Designing an antibody Fv against a Pseudomonas cold-shock protein

The target is a cold-shock protein from Pseudomonas: MEKLTGTIKSFTVETSFRGSDYEAVVTPDNGGPDIKIKGSNLNPSLKPGEKVTYLTTTDPKGNRYYTLNS

Starting Fv, with heavy and light chains each numbered sequentially: VH: EVQLVESGGALVQPGRSLRLSCAASGFTFDNITMHWVRQAPGKGLEWVSGINWLLGKTGYADSVKGRFTISRDNAKNSLYLQVNSLRAEDTALYYCVKENDFYTYSGFSVYYFEYWGQGTLVTVSS VL: DIVMTQFPLSLPVTPGEPASISCRSSQSLLGINDLNKLDWYLQKPGQSPQLLIYLASNRFSGVPDRFSGSGSGTDFTLKISRVEAEDVGVYYCMQDYDGFTFGQGTRLEIK

Computed backbone of the complex, before any changes:
Amino acid sequence: MEKLTGTIKSFTVETSFRGSDYEAVVTPDNGGPDIKIKGSNLNPSLKPGEKVTYLTTTDPKGNRYYTLNS
Amino acid sequence: EVQLVESGGALVQPGRSLRLSCAASGFTFDNITMHWVRQAPGKGLEWVSGINWLLGKTGYADSVKGRFTISRDNAKNSLYLQVNSLRAEDTALYYCVKENDFYTYSGFSVYYFEYWGQGTLVTVSS
Amino acid sequence: DIVMTQFPLSLPVTPGEPASISCRSSQSLLGINDLNKLDWYLQKPGQSPQLLIYLASNRFSGVPDRFSGSGSGTDFTLKISRVEAEDVGVYYCMQDYDGFTFGQGTRLEIK
Repeated sequence: MEKLTGTIKSFTVETSFRGSDYEAVVTPDNGGPDIKIKGSNLNPSLKPGEKVTYLTTTDPKGNRYYTLNS
Repeated sequence: EVQLVESGGALVQPGRSLRLSCAASGFTFDNITMHWVRQAPGKGLEWVSGINWLLGKTGYADSVKGRFTISRDNAKNSLYLQVNSLRAEDTALYYCVKENDFYTYSGFSVYYFEYWGQGTLVTVSS
Repeated sequence: DIVMTQFPLSLPVTPGEPASISCRSSQSLLGINDLNKLDWYLQKPGQSPQLLIYLASNRFSGVPDRFSGSGSGTDFTLKISRVEAEDVGVYYCMQDYDGFTFGQGTRLEIK
């Protein structure tokens, strides 16, 4: 499992009774294209310009996902 | 084994109040969102109210807002619905409903109504 | 408020034949997480509802593979490839994108 770093470009939240879902657009520090990282957090509070760490995870079918590890 | 046992339903006159209870067992109650869903005789399902596990946040259907109050007692593994100012249209079987506690590999919470009790009948009649 | 509309409301079926139930929402149920917040429930006669399909297409544990769900956004379908006698009951779709709203139900009966 590889820990990666980048900078928040945008952060969007959908809030509901049960909590919140988010979409972060992250500019990777390694110079690659912007990526979208999505997840659920009851109280996420990230802003453009903030540094983040993120991880890759793989499901049993081999699909890869990014998750925030702020 | 998950068990949800509702109680407190009765035959009452309009304008009266009841307290519905749901005794839960077989899972960790403290970290589960709980709901009440009702079904009028011969009719479909209607969500009534829910109570979040983390912050105690509550939600209500417009038809019951201001009259019904959901609450929980985590020490007793119990869910409650205080039903005030009852009307004929509140006549229904009231189900206690447990959500799942599942995260996907992509880090999303997945929600669905996992387990339902057998219901407790409220009849509002003059 | 999101309105959920089911079609048909009554569905008589000969055993062994396929069945298809439609559910339409008044607005998209696709969240920013790319998940459709639409579930299917079955209420067999005299029983409490039970989950069949979550997030439009995922079968719940123990649900036979003759049940499948599909669709996205506003239009969703539940299919039963070969109806069996134990499939009799009322099928409900439910959205939980914004609030919680059930469709009016589809009564599946053996003719």

All structures and binding outcomes here are computed predictions, with no experimental measurement behind them.

1. Heavy Tyr105 rests against target Asp59 and Pro60, and heavy Ser106 against target Tyr65. What do heavy Y105R and S106P do to affinity? Prediction: They lower it. The variant has no reliable binding pose. Losing the ring or stiffening the loop could be responsible.

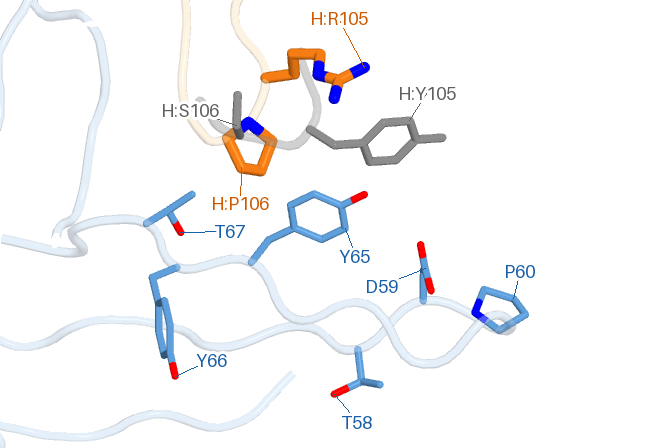
Heavy Y105R and S106P near target Asp59, Pro60 and Tyr65, with old side chains gray, new ones orange and target residues blue. Only one of the repeated predictions is pictured each time, with dashes for its possible hydrogen bonds; the text counts only contacts that most of the models share.

2. Heavy Glu99 lies against target Arg18 and forms a salt bridge with it, while heavy Tyr105 meets target Asp59 and Pro60. What is the call on heavy E99L with Y105R: keep, cut or indifferent? Prediction: Cut; binding worsens sharply. The new contacts are uncertain, but leucine cannot pair with the target arginine's charge, which plausibly contributes.

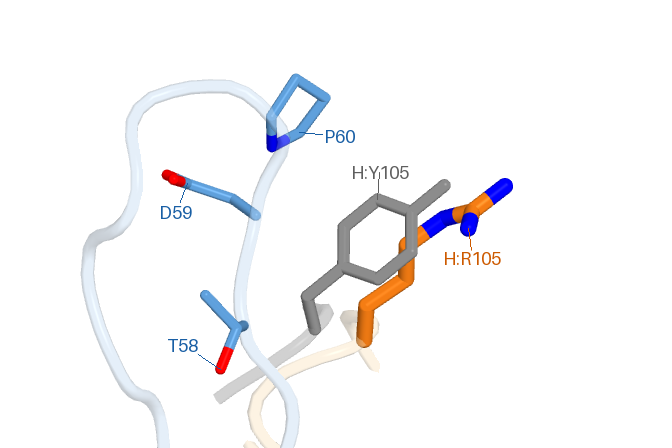
Heavy Y105R beside target Thr58, Asp59 and Pro60.

3. How does heavy E99F, replacing only that salt-bridge partner of target Arg18, change affinity? Prediction: It probably lowers it. No dependable pose emerges. Both hydrophobic replacements at this position appear in losing trials, suggesting that bulk cannot substitute for the negative charge.

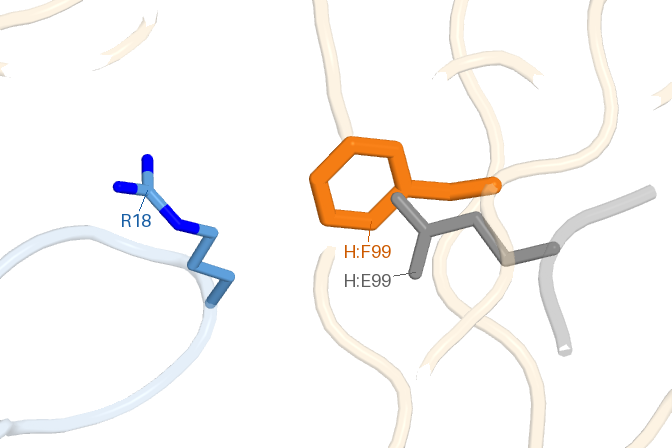
Heavy E99F beside target Arg18.

4. Heavy Phe108 touches target Lys38 and Gly39. Light Ile32 nestles against target Glu14, Asp21 and Tyr22, and its backbone hydrogen-bonds to target Glu14 and Lys38. Would ordering heavy F108M with light I32V give a better binder? Prediction: No, a worse one. The complex cannot be modelled with confidence. The shorter valine may fill its site less well, though either replacement could be at fault.

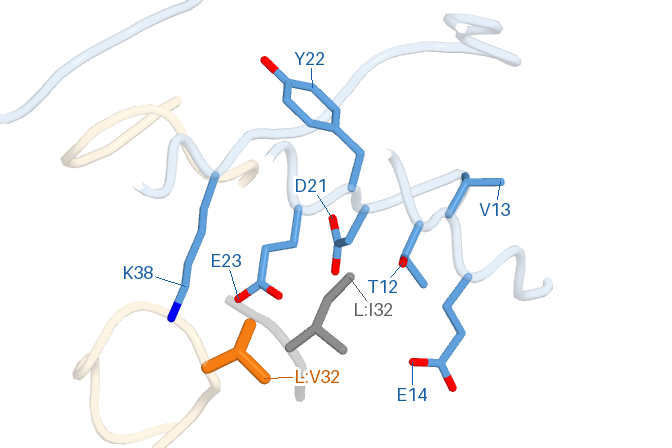
Light I32V among target Glu14, Asp21, Tyr22 and Lys38.

5. Heavy Phe108 sits against target Lys38 and Gly39, and heavy Tyr111 against target Arg18. What do heavy F108K and Y111Q do to affinity? Prediction: They raise it, and this becomes the working design. Heavy Lys108 still touches target Lys38, and heavy Gln111 target Arg18. Heavy Tyr103 gains a hydrogen bond to target Asn41, and light Asn33 and Asp34 settle against target Asp21 and Lys38, while heavy Thr33 leaves target Phe17. Flexible polar side chains may let neighbouring loops fit this charged surface better, but neither replacement can be credited alone.

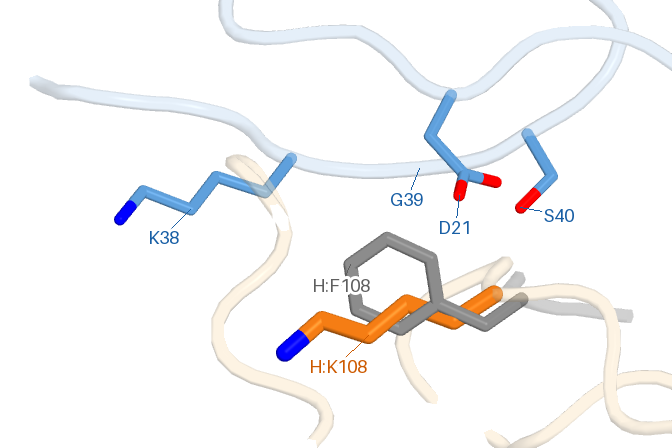
Heavy F108K near target Lys38, Gly39 and Ser40.

6. Heavy Tyr105 now contacts target Thr57, Asp59 and Pro60, and light Asp34 forms a salt bridge with target Lys38. Are heavy Y105P and light D34G worth keeping? Prediction: Cut them; binding is much weaker. No trustworthy pose results. The pair removes a ring and a charge and may reshape two loops, any of which could matter.

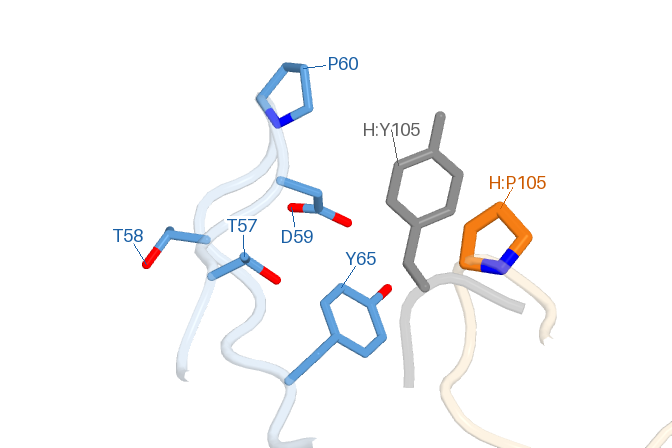
Heavy Y105P beside target Thr57, Asp59 and Pro60.

7. Heavy Gly50 grazes target Phe17, light Asp96 makes a salt bridge with target Arg18, and light Phe100 touches both target residues. How do heavy G50Y and light D96P and F100V change affinity? Prediction: They probably lower it greatly. The binding geometry is unresolved. Crowding near target Phe17, lost aromatic contact and a missing charge partner for target Arg18 are all possible causes.

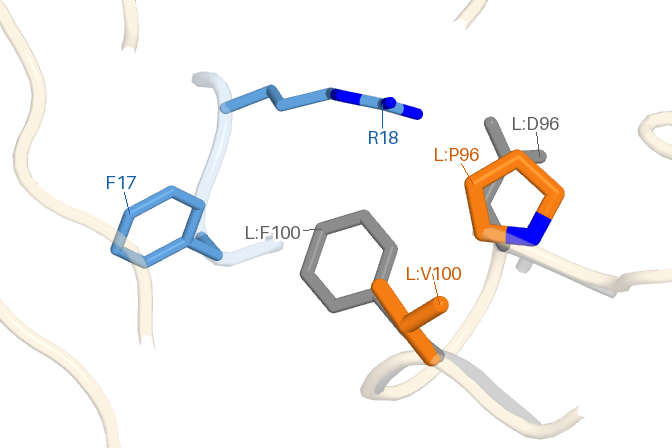
Light D96P and F100V, laid onto the earlier design's pose, beside target Phe17 and Arg18.

8. Heavy Tyr103 hydrogen-bonds to target Asn41, light Lys37 pairs with the charge of target Asp21, and light Phe100 meets target Phe17 and Arg18. Would heavy Y103I with light K37P and F100L make a better binder? Prediction: No, a far worse one. The Fv cannot be placed reliably. Losing the hydrogen bond and salt bridge, or distorting the loop with proline, may explain the drop.

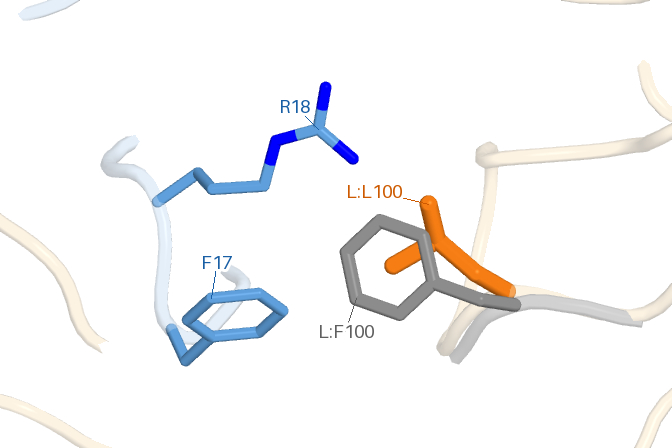
Light F100L beside target Phe17 and Arg18.

9. Heavy Lys57 touches target Phe17, the backbone of heavy Ser109 hydrogen-bonds to target Ser40, and heavy Gln111 lies against target Arg18. What do heavy K57L, S109N and Q111Y do to affinity? Prediction: They lower it substantially. Those contacts survive; heavy Asn109 adds packing with target Ser40, and heavy Tyr111 bonds to the backbone of target Arg18. However, heavy Tyr103 loses its bond to target Asn41, and heavy Tyr105 leaves target Asp59. The loop may shift unfavorably, though the contacts do not explain so large a decline.

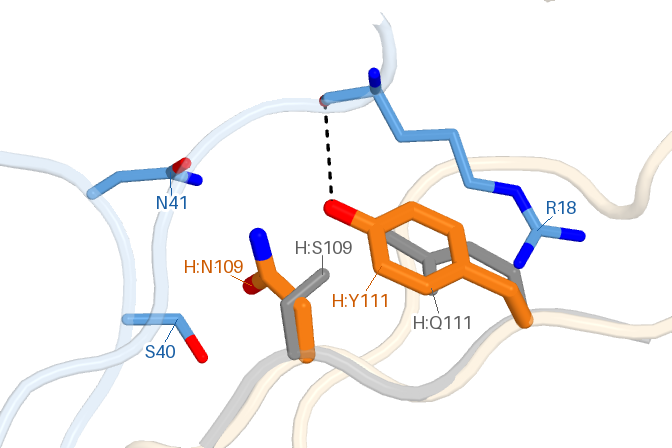
Heavy S109N and Q111Y near target Arg18, Ser40 and Asn41.

10. Heavy Ser109 holds target Ser40 through a backbone hydrogen bond. What is the call on heavy S109L: keep, cut or indifferent? Prediction: Keep; binding improves, and the replacement joins the working design. The backbone bond persists, heavy Thr33 reaches target Arg18, and heavy Gln111 hydrogen-bonds to that arginine's backbone. Leucine seems to help indirectly, perhaps by adjusting how the loop sits.

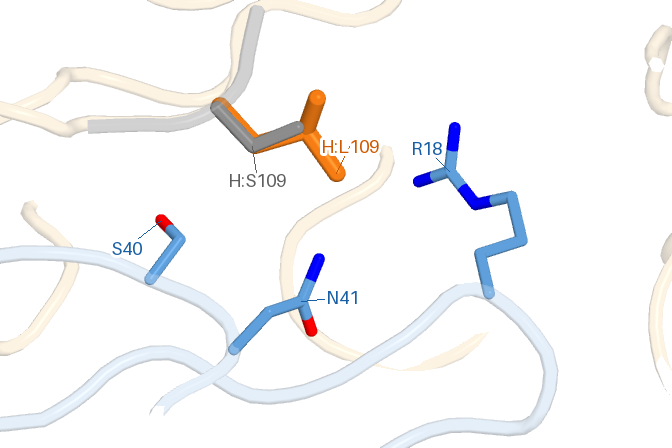
Heavy S109L near target Arg18, Ser40 and Asn41.

11. Heavy Asn52 rests on target Phe17 and hydrogen-bonds to its backbone, while heavy Gly59 only brushes it. How do heavy N52Q and G59Y change affinity? Prediction: They probably lower it. Heavy Tyr59 meets target Phe17 and the heavy Tyr105 backbone bonds to target Thr57, but heavy Gln52 makes only glancing contacts. Heavy Lys57 and Thr33 also lose target Phe17 and Arg18, respectively. The gains apparently fail to offset a looser hold on this target loop.

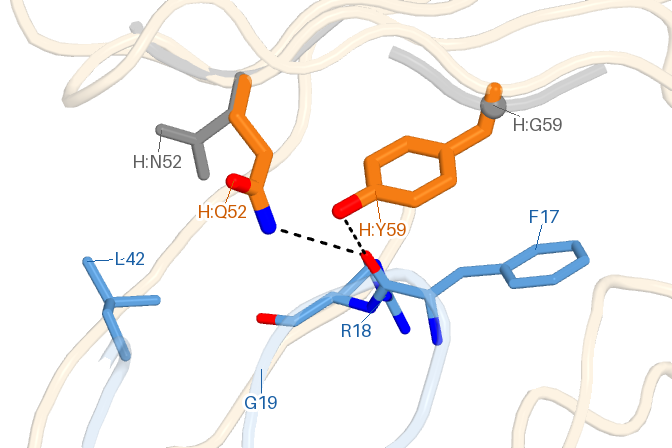
Heavy N52Q and G59Y near target Phe17, Arg18 and Leu42, with the old binder laid onto the new pose.

12. Heavy Gly50 and Gly59 both skim target Phe17. Would ordering heavy G50D with G59Q improve on the working design? Prediction: No, it gives a much worse binder. No convincing pose is found. The glycines may leave room for the target's ring, which could also make a poor neighbour for a new charge.

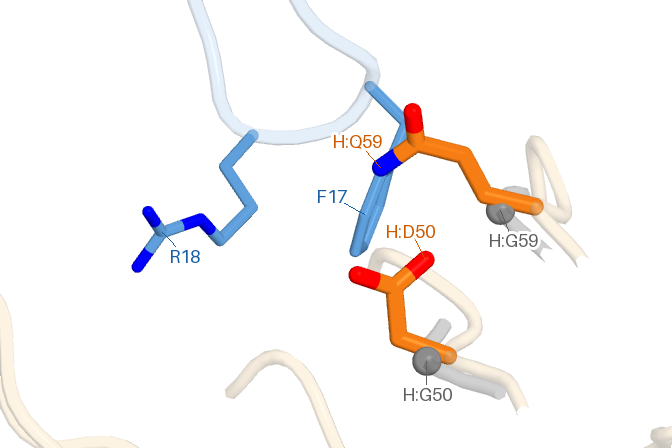
Heavy G50D and G59Q, laid onto the earlier design's pose, near target Phe17 and Arg18.

13. Heavy Tyr105 touches target Asp59 and Pro60, and heavy Gly107 bonds backbone to backbone with target Ser40. Light Ile32 fits against target Thr12, Glu14 and Asp21 through Glu23, its backbone bonding to target Glu14 and Lys38. What do heavy Y105I and G107A with light I32F do to affinity? Prediction: They lower it steeply. The new contacts cannot be assigned. Phenylalanine may overfill its site, or the heavy replacements may disturb their loop.

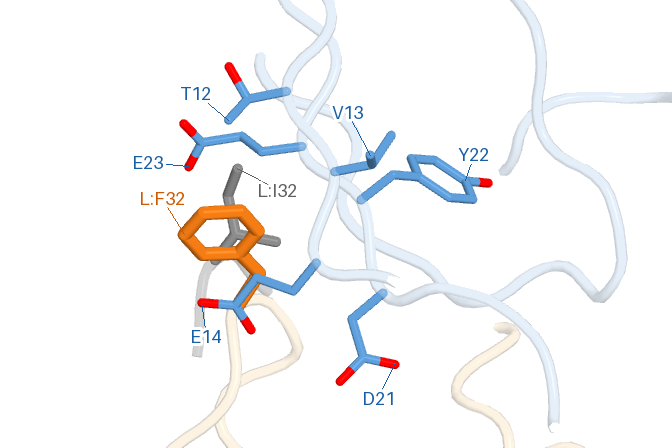
Light I32F among target Thr12, Glu14, Asp21, Tyr22 and Glu23.

14. Heavy Tyr105 lies on target Asp59 and Pro60, and light Phe100 on target Phe17 and Arg18. Keep, cut or indifferent for heavy Y105F with light F100L? Prediction: Indifferent; binding is about level, so the working design stays. Heavy Phe105 retains both contacts, suggesting the hydroxyl is dispensable. Light Leu100 scarcely reaches its partners, and heavy Thr33 and Glu99 lose packing against target Arg18, with little apparent net cost.

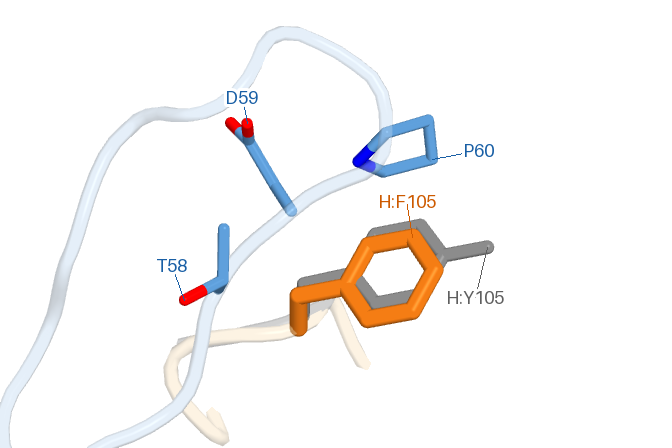
Heavy Y105F beside target Thr58, Asp59 and Pro60.

15. Heavy Asn52 and Lys57 touch target Phe17, the asparagine also bonding to its backbone, and light Gly31 grazes target Glu14. How do heavy N52H and K57R with light G31S change affinity? Prediction: They probably raise it, and all three are kept. Heavy Arg57 still contacts target Phe17 and hydrogen-bonds to target Asn43 and the backbones of target Phe17 and Leu42. Heavy His52 packs against target Arg18 instead, and heavy Gln111 gains another bond to that arginine. Light Ser31 remains peripheral, and heavy His35 loses target Phe17. The multiple hydrogen-bond donors of heavy Arg57 offer a plausible explanation, though no trial isolates it.

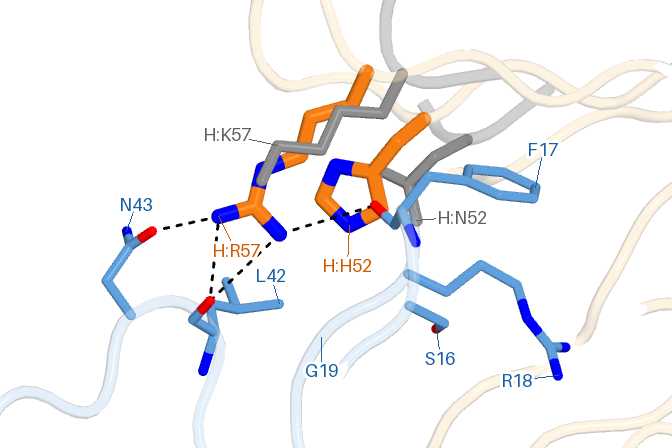
Heavy N52H and K57R near target Phe17, Arg18, Leu42 and Asn43.

The best design carries heavy N52H, K57R, F108K, S109L and Y111Q with light G31S. Its interface is confidently modelled, and it is predicted to bind far better than the start.

Final sequence: VH: EVQLVESGGALVQPGRSLRLSCAASGFTFDNITMHWVRQAPGKGLEWVSGIHWLLGRTGYADSVKGRFTISRDNAKNSLYLQVNSLRAEDTALYYCVKENDFYTYSGKLVQYFEYWGQGTLVTVSS VL: DIVMTQFPLSLPVTPGEPASISCRSSQSLLSINDLNKLDWYLQKPGQSPQLLIYLASNRFSGVPDRFSGSGSGTDFTLKISRVEAEDVGVYYCMQDYDGFTFGQGTRLEIK

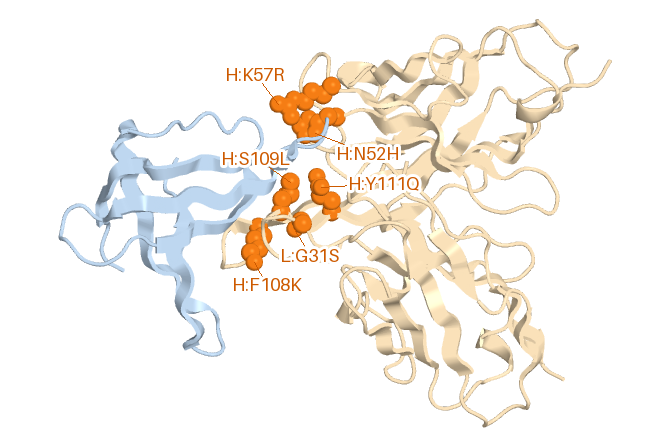
The whole final complex, with the target pale blue, the binder pale orange and side chains that differ from the start as orange spheres.

What does this target want from a binder? The predictions favor a close fit around target Phe17 and Arg18: acids at heavy 99 and light 96, with hydrogen-bonding side chains such as heavy Arg57 and Gln111. They also favor keeping light Asp34 and Lys37 opposite target Lys38 and Asp21, isoleucine at light 32 and an aromatic ring at heavy 105. Leucine is preferred at heavy 109, whose backbone holds target Ser40 together with that of heavy Gly107.

They argue against removing salt bridges, putting proline into contact loops and enlarging heavy Gly50 or Gly59. Only the preferences at heavy 99 and 109 rest on single replacements; the others are inferred from combined changes.